The binder covers a face of the DUF2867 domain-containing protein from Kocuria that is made mostly of beta strands, where aromatic and small nonpolar side chains lie among charged ones. All structures and binding effects described here are computed, and none has been measured.

Target sequence: MAQTRGFYVDTVERTTTADRDAVWAVVEGIGGERGWYSTDRVWAARAAANRLGLPPGRLRHREDPDRLAAGERLDWWTVEALEPPRRLRLRSLVRMPGDAWLDICLEPGPDGTLVYRQTTVFRPAGSAGRAYWYAMLAPHKAVLGRLATDILRQAGG

Starting minibinder, 68 residues: QSARFLGDGTVTVDGKTFEVAAYVDVSGRPRLFPLGATSEEIRKIRRAVRTLTVRNGDRVRTVDFPNQ

Structure prediction before any mutation:
Amino acid sequence: MAQTRGFYVDTVERTTTADRDAVWAVVEGIGGERGWYSTDRVWAARAAANRLGLPPGRLRHREDPDRLAAGERLDWWTVEALEPPRRLRLRSLVRMPGDAWLDICLEPGPDGTLVYRQTTVFRPAGSAGRAYWYAMLAPHKAVLGRLATDILRQAGG
Amino acid sequence: QSARFLGDGTVTVDGKTFEVAAYVDVSGRPRLFPLGATSEEIRKIRRAVRTLTVRNGDRVRTVDFPNQ
Repeated sequence: MAQTRGFYVDTVERTTTADRDAVWAVVEGIGGERGWYSTDRVWAARAAANRLGLPPGRLRHREDPDRLAAGERLDWWTVEALEPPRRLRLRSLVRMPGDAWLDICLEPGPDGTLVYRQTTVFRPAGSAGRAYWYAMLAPHKAVLGRLATDILRQAGG
Repeated sequence: QSARFLGDGTVTVDGKTFEVAAYVDVSGRPRLFPLGATSEEIRKIRRAVRTLTVRNGDRVRTVDFPNQ
């Protein structure tokens, strides 16, 4: 096992020529009218498969589909930190043997480019949490990579 | 391109204690991930923390975080 400690971290990082404000507008649209883009059904299926997660079906509680607010619920996530146009941090509401965060951060890159960084952090609850992480690792990497691609494509990148 | 976990620790800022994960990102930079922190608290932690002693199992190390 590569990591058996208190936290697991996985990061997707992409460099794009897309405009920061255009990328941020797409990030703020997550969970709105466009859902989670092409990964939407995968997230819903994951929540349903856990049985200990959110109620069946999709929960969409956005007051403004184009703007986020701290504390707002996005389907199976809550907005824990929000710093437009730079950072969105989500905490998962899915019941699992641990706690999970998804952080999206936009930073200046080389030569006027933009770095899009997606970070997943998982705090396992005992050995069941550690097993859960490794069982879900490959599916999570695929889904999170696809989400990053979708966001950047939508923003013109 | 996986981040490499360095360890976990705690940080106290303005009388509030945060559990933090320390890791090296895909570009090789050490980073802190404070749990349950608002945007303002994240900024405070980043300004306040230059080094932190973290634990990964029985391994203890001190990690430097460049100010940003």

Each trial mutates the baseline, the best binder so far, which stays unchanged unless stated otherwise.

## Trial 1

What follows from mutating tyrosine 23 to valine and alanine 37 to isoleucine?

Prediction: The pair is deleterious. Tyr23 lies against target Val9, while Ala37 only grazes target Glu80 and Ala81. The variant cannot be placed reliably, perhaps because valine lacks tyrosine's reach.

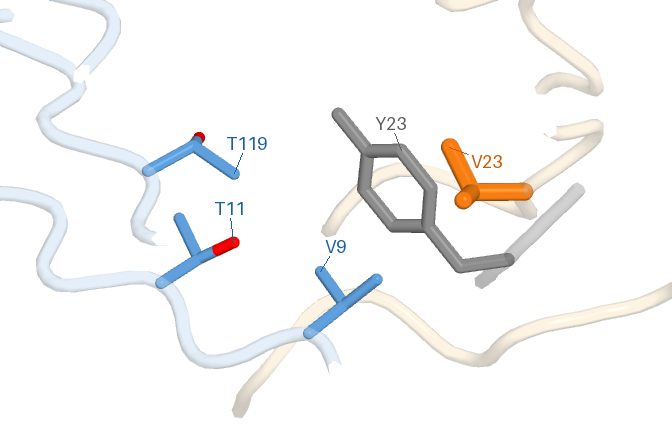
Tyrosine 23 (gray) to valine (orange), with target Val9, Thr11 and Thr119 in blue. Only one of the repeated predictions is pictured each time, with dashes for its possible hydrogen bonds; the discussion ignores those that don't recur across predictions.

## Trial 2

How about serine 27 to aspartate with glycine 36 to serine?

Prediction: Together they are strongly beneficial, and become the baseline. Ser36 keeps the backbone hydrogen bond to target Glu80. Position 27, previously without steady contact, now puts a negative charge near target Glu13, hardly an obvious advantage. The gain may come from binder Asp25 and Val26, which newly meet target Thr11, Asp25 with a hydrogen bond.

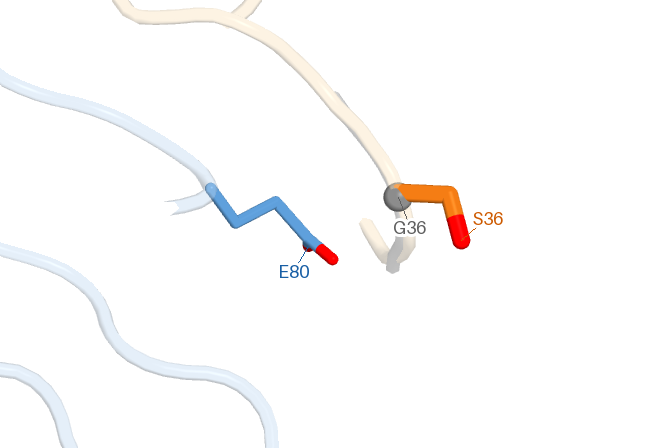
Glycine 36 to serine, with target Glu80.

## Trial 3

What does arginine 46 to leucine do in the helix?

Prediction: It is beneficial, and is carried forward. Arginine holds a positive charge near target Arg87, whereas neutral leucine just brushes that residue. Relief of repulsion is the likely reason.

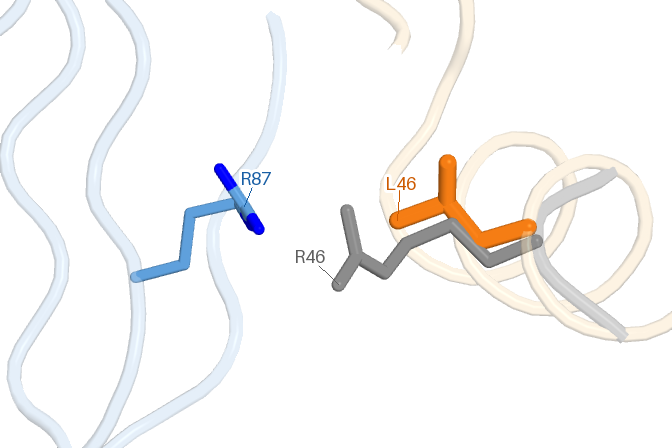
Arginine 46 to leucine, with target Arg87.

## Trial 4

What comes of phenylalanine 33 to valine plus leucine 35 to glutamate?

Prediction: The effect is strongly deleterious. Phe33 rests on target Arg89, Trp101, Asp103 and Val121, and Leu35 on target Phe7 and Trp101. No dependable binding mode remains, plausibly because this largely nonpolar patch loses cover and meets a charge.

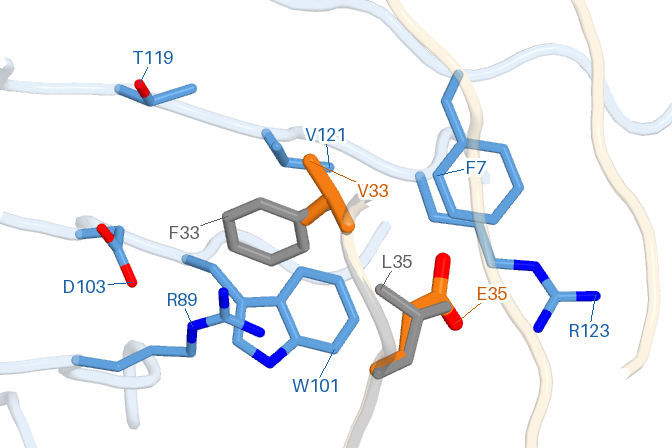
Phenylalanine 33 to valine and leucine 35 to glutamate, overlaid on the earlier pose, with target Phe7, Trp101 and Val121.

## Trial 5

And leucine 35 to phenylalanine alone?

Prediction: This is strongly deleterious. The ring keeps target Trp101 but leaves Phe7 for Arg89, Asp103 and Val121, where binder Phe33 sits in the baseline. The binder shifts, suggesting that shape matters here alongside hydrophobicity.

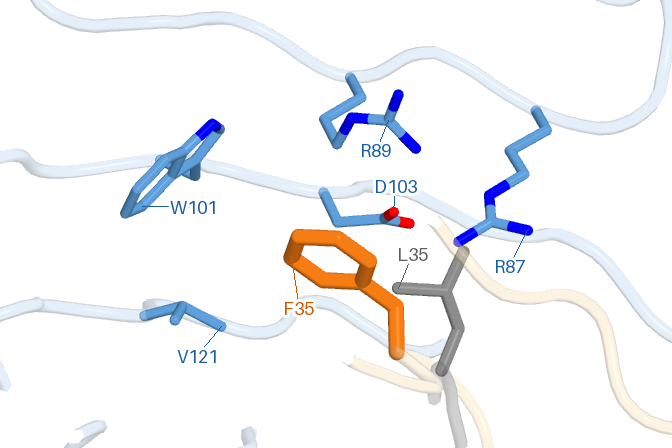
Leucine 35 to phenylalanine, the old binder overlaid on the new pose, with target Arg89, Trp101 and Val121.

## Trial 6

What if aspartate 8 to glutamate accompanies arginine 43 to glutamate?

Prediction: The combination is neutral. Either acid at position 8 touches target Phe7. Position 43 trades a salt bridge with target Glu83 for one with Arg86, which may offset its new like-charge pairing with Glu83.

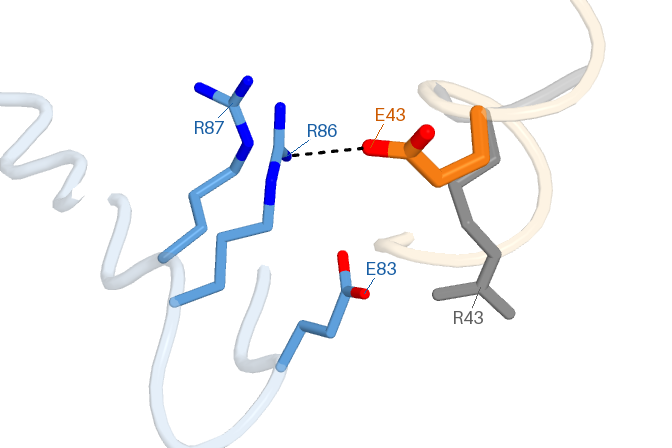
Arginine 43 to glutamate, with target Glu83, Arg86 and Arg87.

## Trial 7

How do aspartate 8 to threonine and proline 34 to lysine fare?

Prediction: They are strongly deleterious. Asp8 contacts target Phe7, and the Pro34 backbone hydrogen-bonds to target Arg89. The variant's placement is uncertain. Proline may brace the strand between binder Phe33 and Leu35, but neither mutation is tested alone.

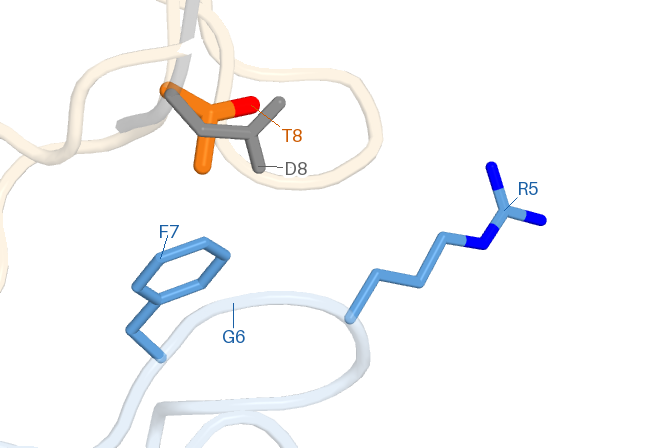
Aspartate 8 to threonine, with target Arg5, Gly6 and Phe7.

## Trial 8

What about glutamate 19 to aspartate with tyrosine 23 to arginine?

Prediction: A strongly deleterious result follows. Glu19 forms a salt bridge with target Arg123, and Tyr23 covers target Val9. No reliable complex emerges; a shorter acid may fall short, and arginine may suit valine poorly.

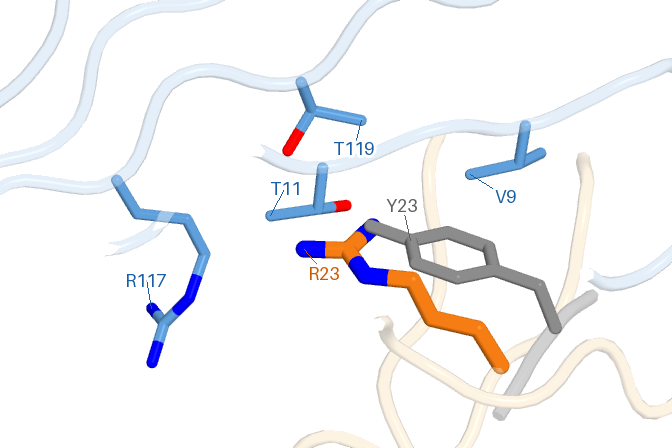
Tyrosine 23 to arginine, with target Val9, Thr11 and Arg117.

## Trial 9

What does arginine 31 to aspartate bring?

Prediction: The mutation is strongly deleterious. Arg31 lies against target Arg117 despite their shared charge. Aspartate might seem a natural partner, yet the binder docks differently, with Asp31 meeting target Arg5, Gly6 and Phe7. Arginine's packing may outweigh its repulsion.

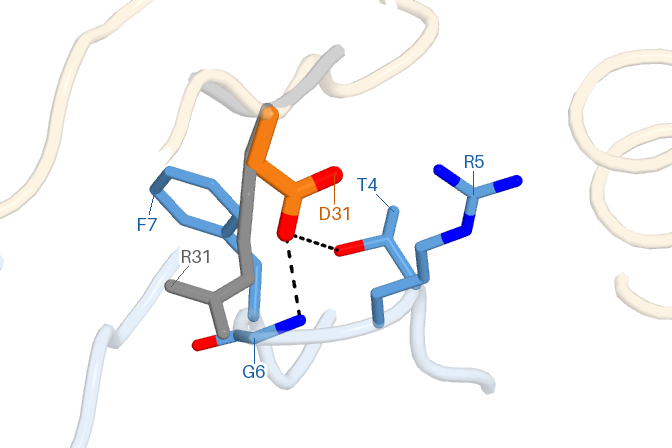
Arginine 31 to aspartate, the old binder overlaid on the new pose, with target Arg5, Gly6 and Phe7.

## Trial 10

Where do aspartate 27 to histidine and leucine 46 to aspartate lead?

Prediction: Jointly they are strongly deleterious. His27 hydrogen-bonds to target Glu13, but the baseline's salt bridges from Asp25 and Asp27 to target Arg117 disappear, as does Asp25's hold on target Thr11. Asp46 finds no steady partner. The losses probably outweigh the new bond.

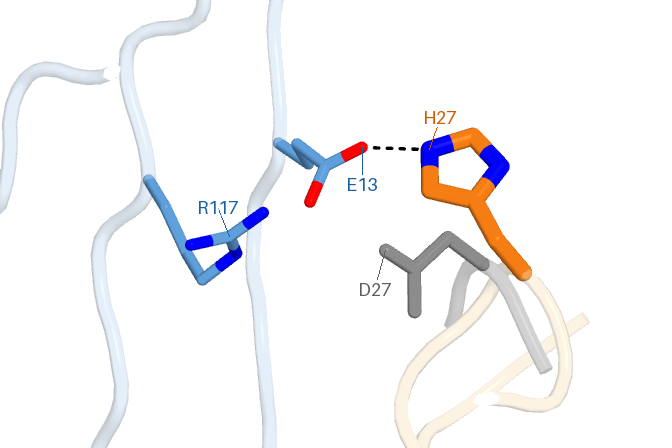
Aspartate 27 to histidine, with target Glu13 and Arg117.

## Trial 11

How does alanine 3 to phenylalanine compare?

Prediction: It is strongly deleterious. This loop position keeps its contact with target Val9 and adds Asp10, so the contacts leave the result unexplained.

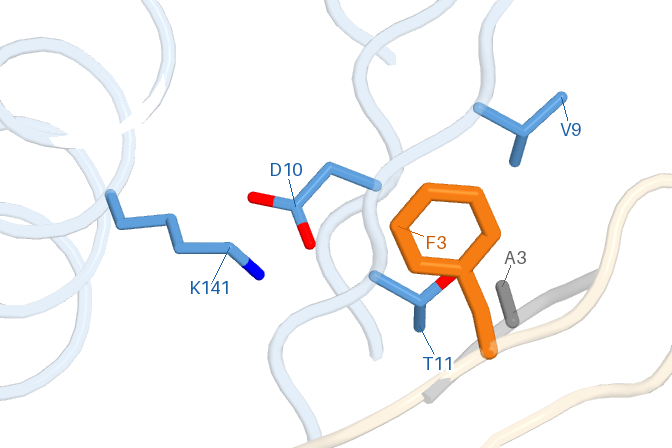
Alanine 3 to phenylalanine, with target Val9 and Asp10.

## Trial 12

What happens with valine 26 to arginine and arginine 31 to glutamine?

Prediction: The pairing is strongly deleterious. Val26 sits on target Thr11 and Glu13, and Arg31 on target Arg117. The variant has no trustworthy placement; a long arginine may fit poorly where compact valine sits.

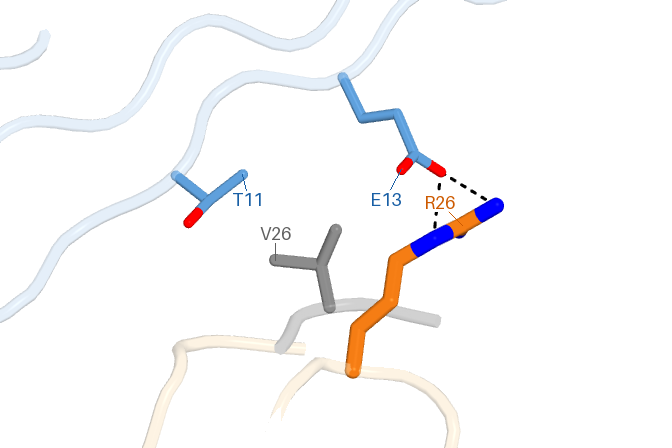
Valine 26 to arginine, with target Thr11 and Glu13.

## Trial 13

What results from alanine 21 to valine and serine 36 to glycine?

Prediction: The two are beneficial together, and enter the baseline. Val21 stays on target Phe7 and may cover it more fully. Gly36, the starting residue, keeps the backbone bond to target Glu80. Binder Phe33 regains target Thr119, and binder Ser39 meets target Glu83. Either mutation could be responsible.

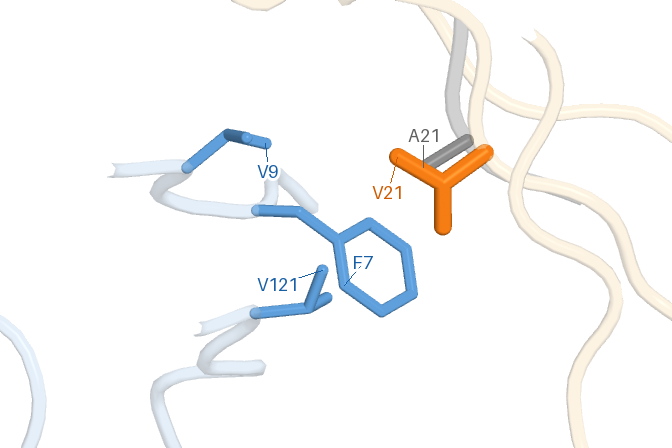
Alanine 21 to valine, with target Phe7, Val9 and Val121.

## Trial 14

And valine 21 to tryptophan with valine 26 to histidine?

Prediction: These are strongly deleterious. Val21 touches target Phe7, and Val26 target Thr11 and Glu13. With rings at both positions no convincing complex forms, possibly through crowding.

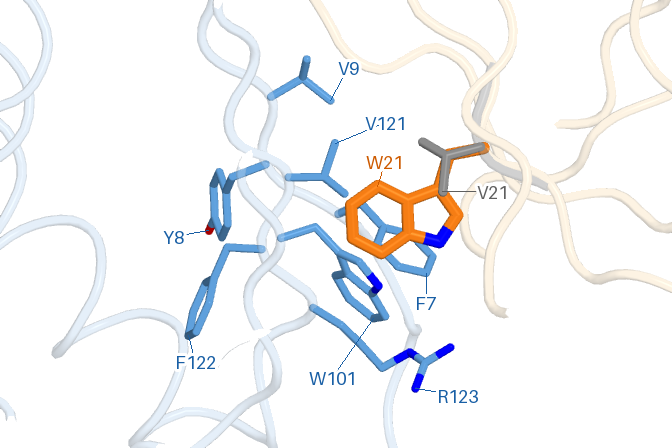
Valine 21 to tryptophan, overlaid on the earlier pose, with target Phe7, Val9 and Trp101.

## Trial 15

What is the effect of phenylalanine 33 to serine?

Prediction: Alone, it is strongly deleterious. The ring spans target Arg89, Trp101, Asp103, Thr119 and Val121. Small, polar serine leaves the binder's position unresolved, which points to Phe33 as an anchor.

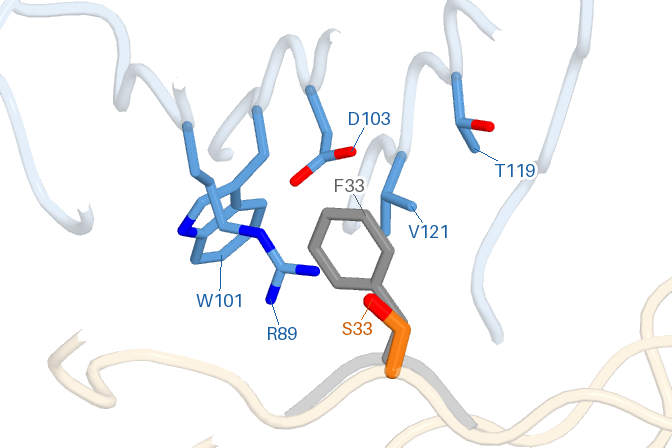
Phenylalanine 33 to serine, overlaid on the earlier pose, with target Arg89, Trp101 and Val121.

## Trial 16

How do arginine 31 to tyrosine and leucine 35 to isoleucine perform?

Prediction: The outcome is deleterious. Tyr31 stays against target Arg117 and adds a hydrogen bond, while Ile35 retains target Phe7 and Trp101. The cost may lie elsewhere: binder Val26 leaves target Thr11 and Glu13, and binder Phe5 leaves target Gly6.

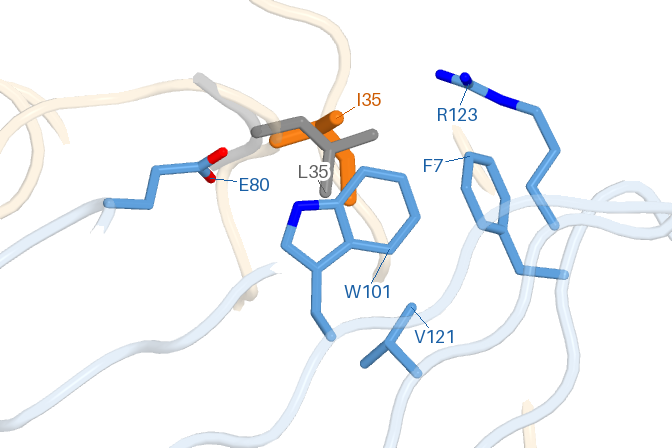
Leucine 35 to isoleucine, with target Phe7 and Trp101.

## Trial 17

What of aspartate 25 to histidine with isoleucine 42 to tyrosine?

Prediction: This combination is strongly deleterious. Tyr42 keeps target Arg89 and adds a hydrogen bond to Arg87. His25 touches target Thr11 and Glu13 but lacks aspartate's hydrogen bond to Thr11 and salt bridge to Arg117. Binder Val26 also loses its contacts, and these losses probably dominate.

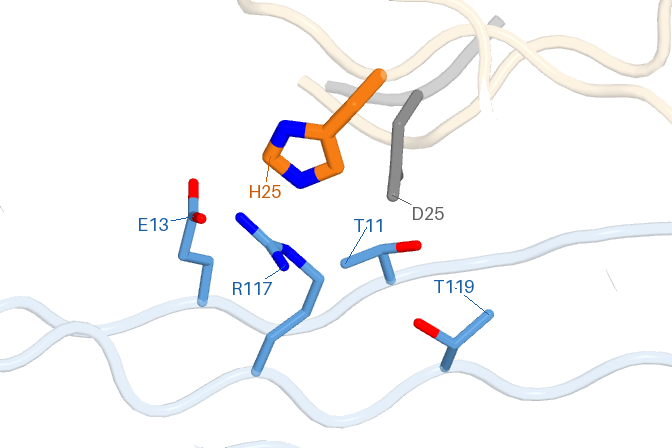
Aspartate 25 to histidine, with target Thr11, Glu13 and Arg117.

## What the predictions favor

The best design, from trial 13, is predicted to bind far better than the start. It carries alanine 21 to valine, serine 27 to aspartate and arginine 46 to leucine.

Final sequence: QSARFLGDGTVTVDGKTFEVVAYVDVDGRPRLFPLGATSEEIRKILRAVRTLTVRNGDRVRTVDFPNQ

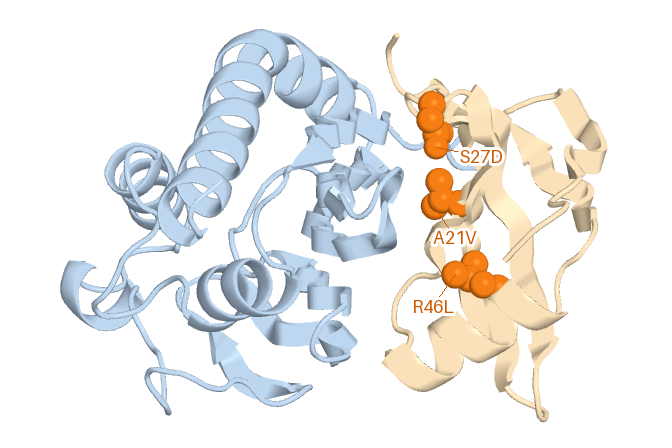
The final complex, target pale blue and binder pale orange, with side chains that differ from the start as orange spheres.

The predictions favor a closely fitted nonpolar center: an aromatic ring at binder position 33, leucine at 35 against target Phe7 and Trp101, compact valine at 21 and tyrosine at 23 over target Val9. Beside it, they favor binder Asp25 and Val26 on target Thr11, aspartate at 27, arginine at 31 against target Arg117, and an uncharged residue at 46 near target Arg87. Binder Glu19 and Pro34 also appear worth keeping. Evidence is most direct for positions 3, 31, 33, 35 and 46, each mutated alone.

They disfavor shrinking Phe33, placing large rings at 3, 21 or 35, reversing the charge at 31, and adding hydrogen bonds at the expense of the binder's hold on target Thr11.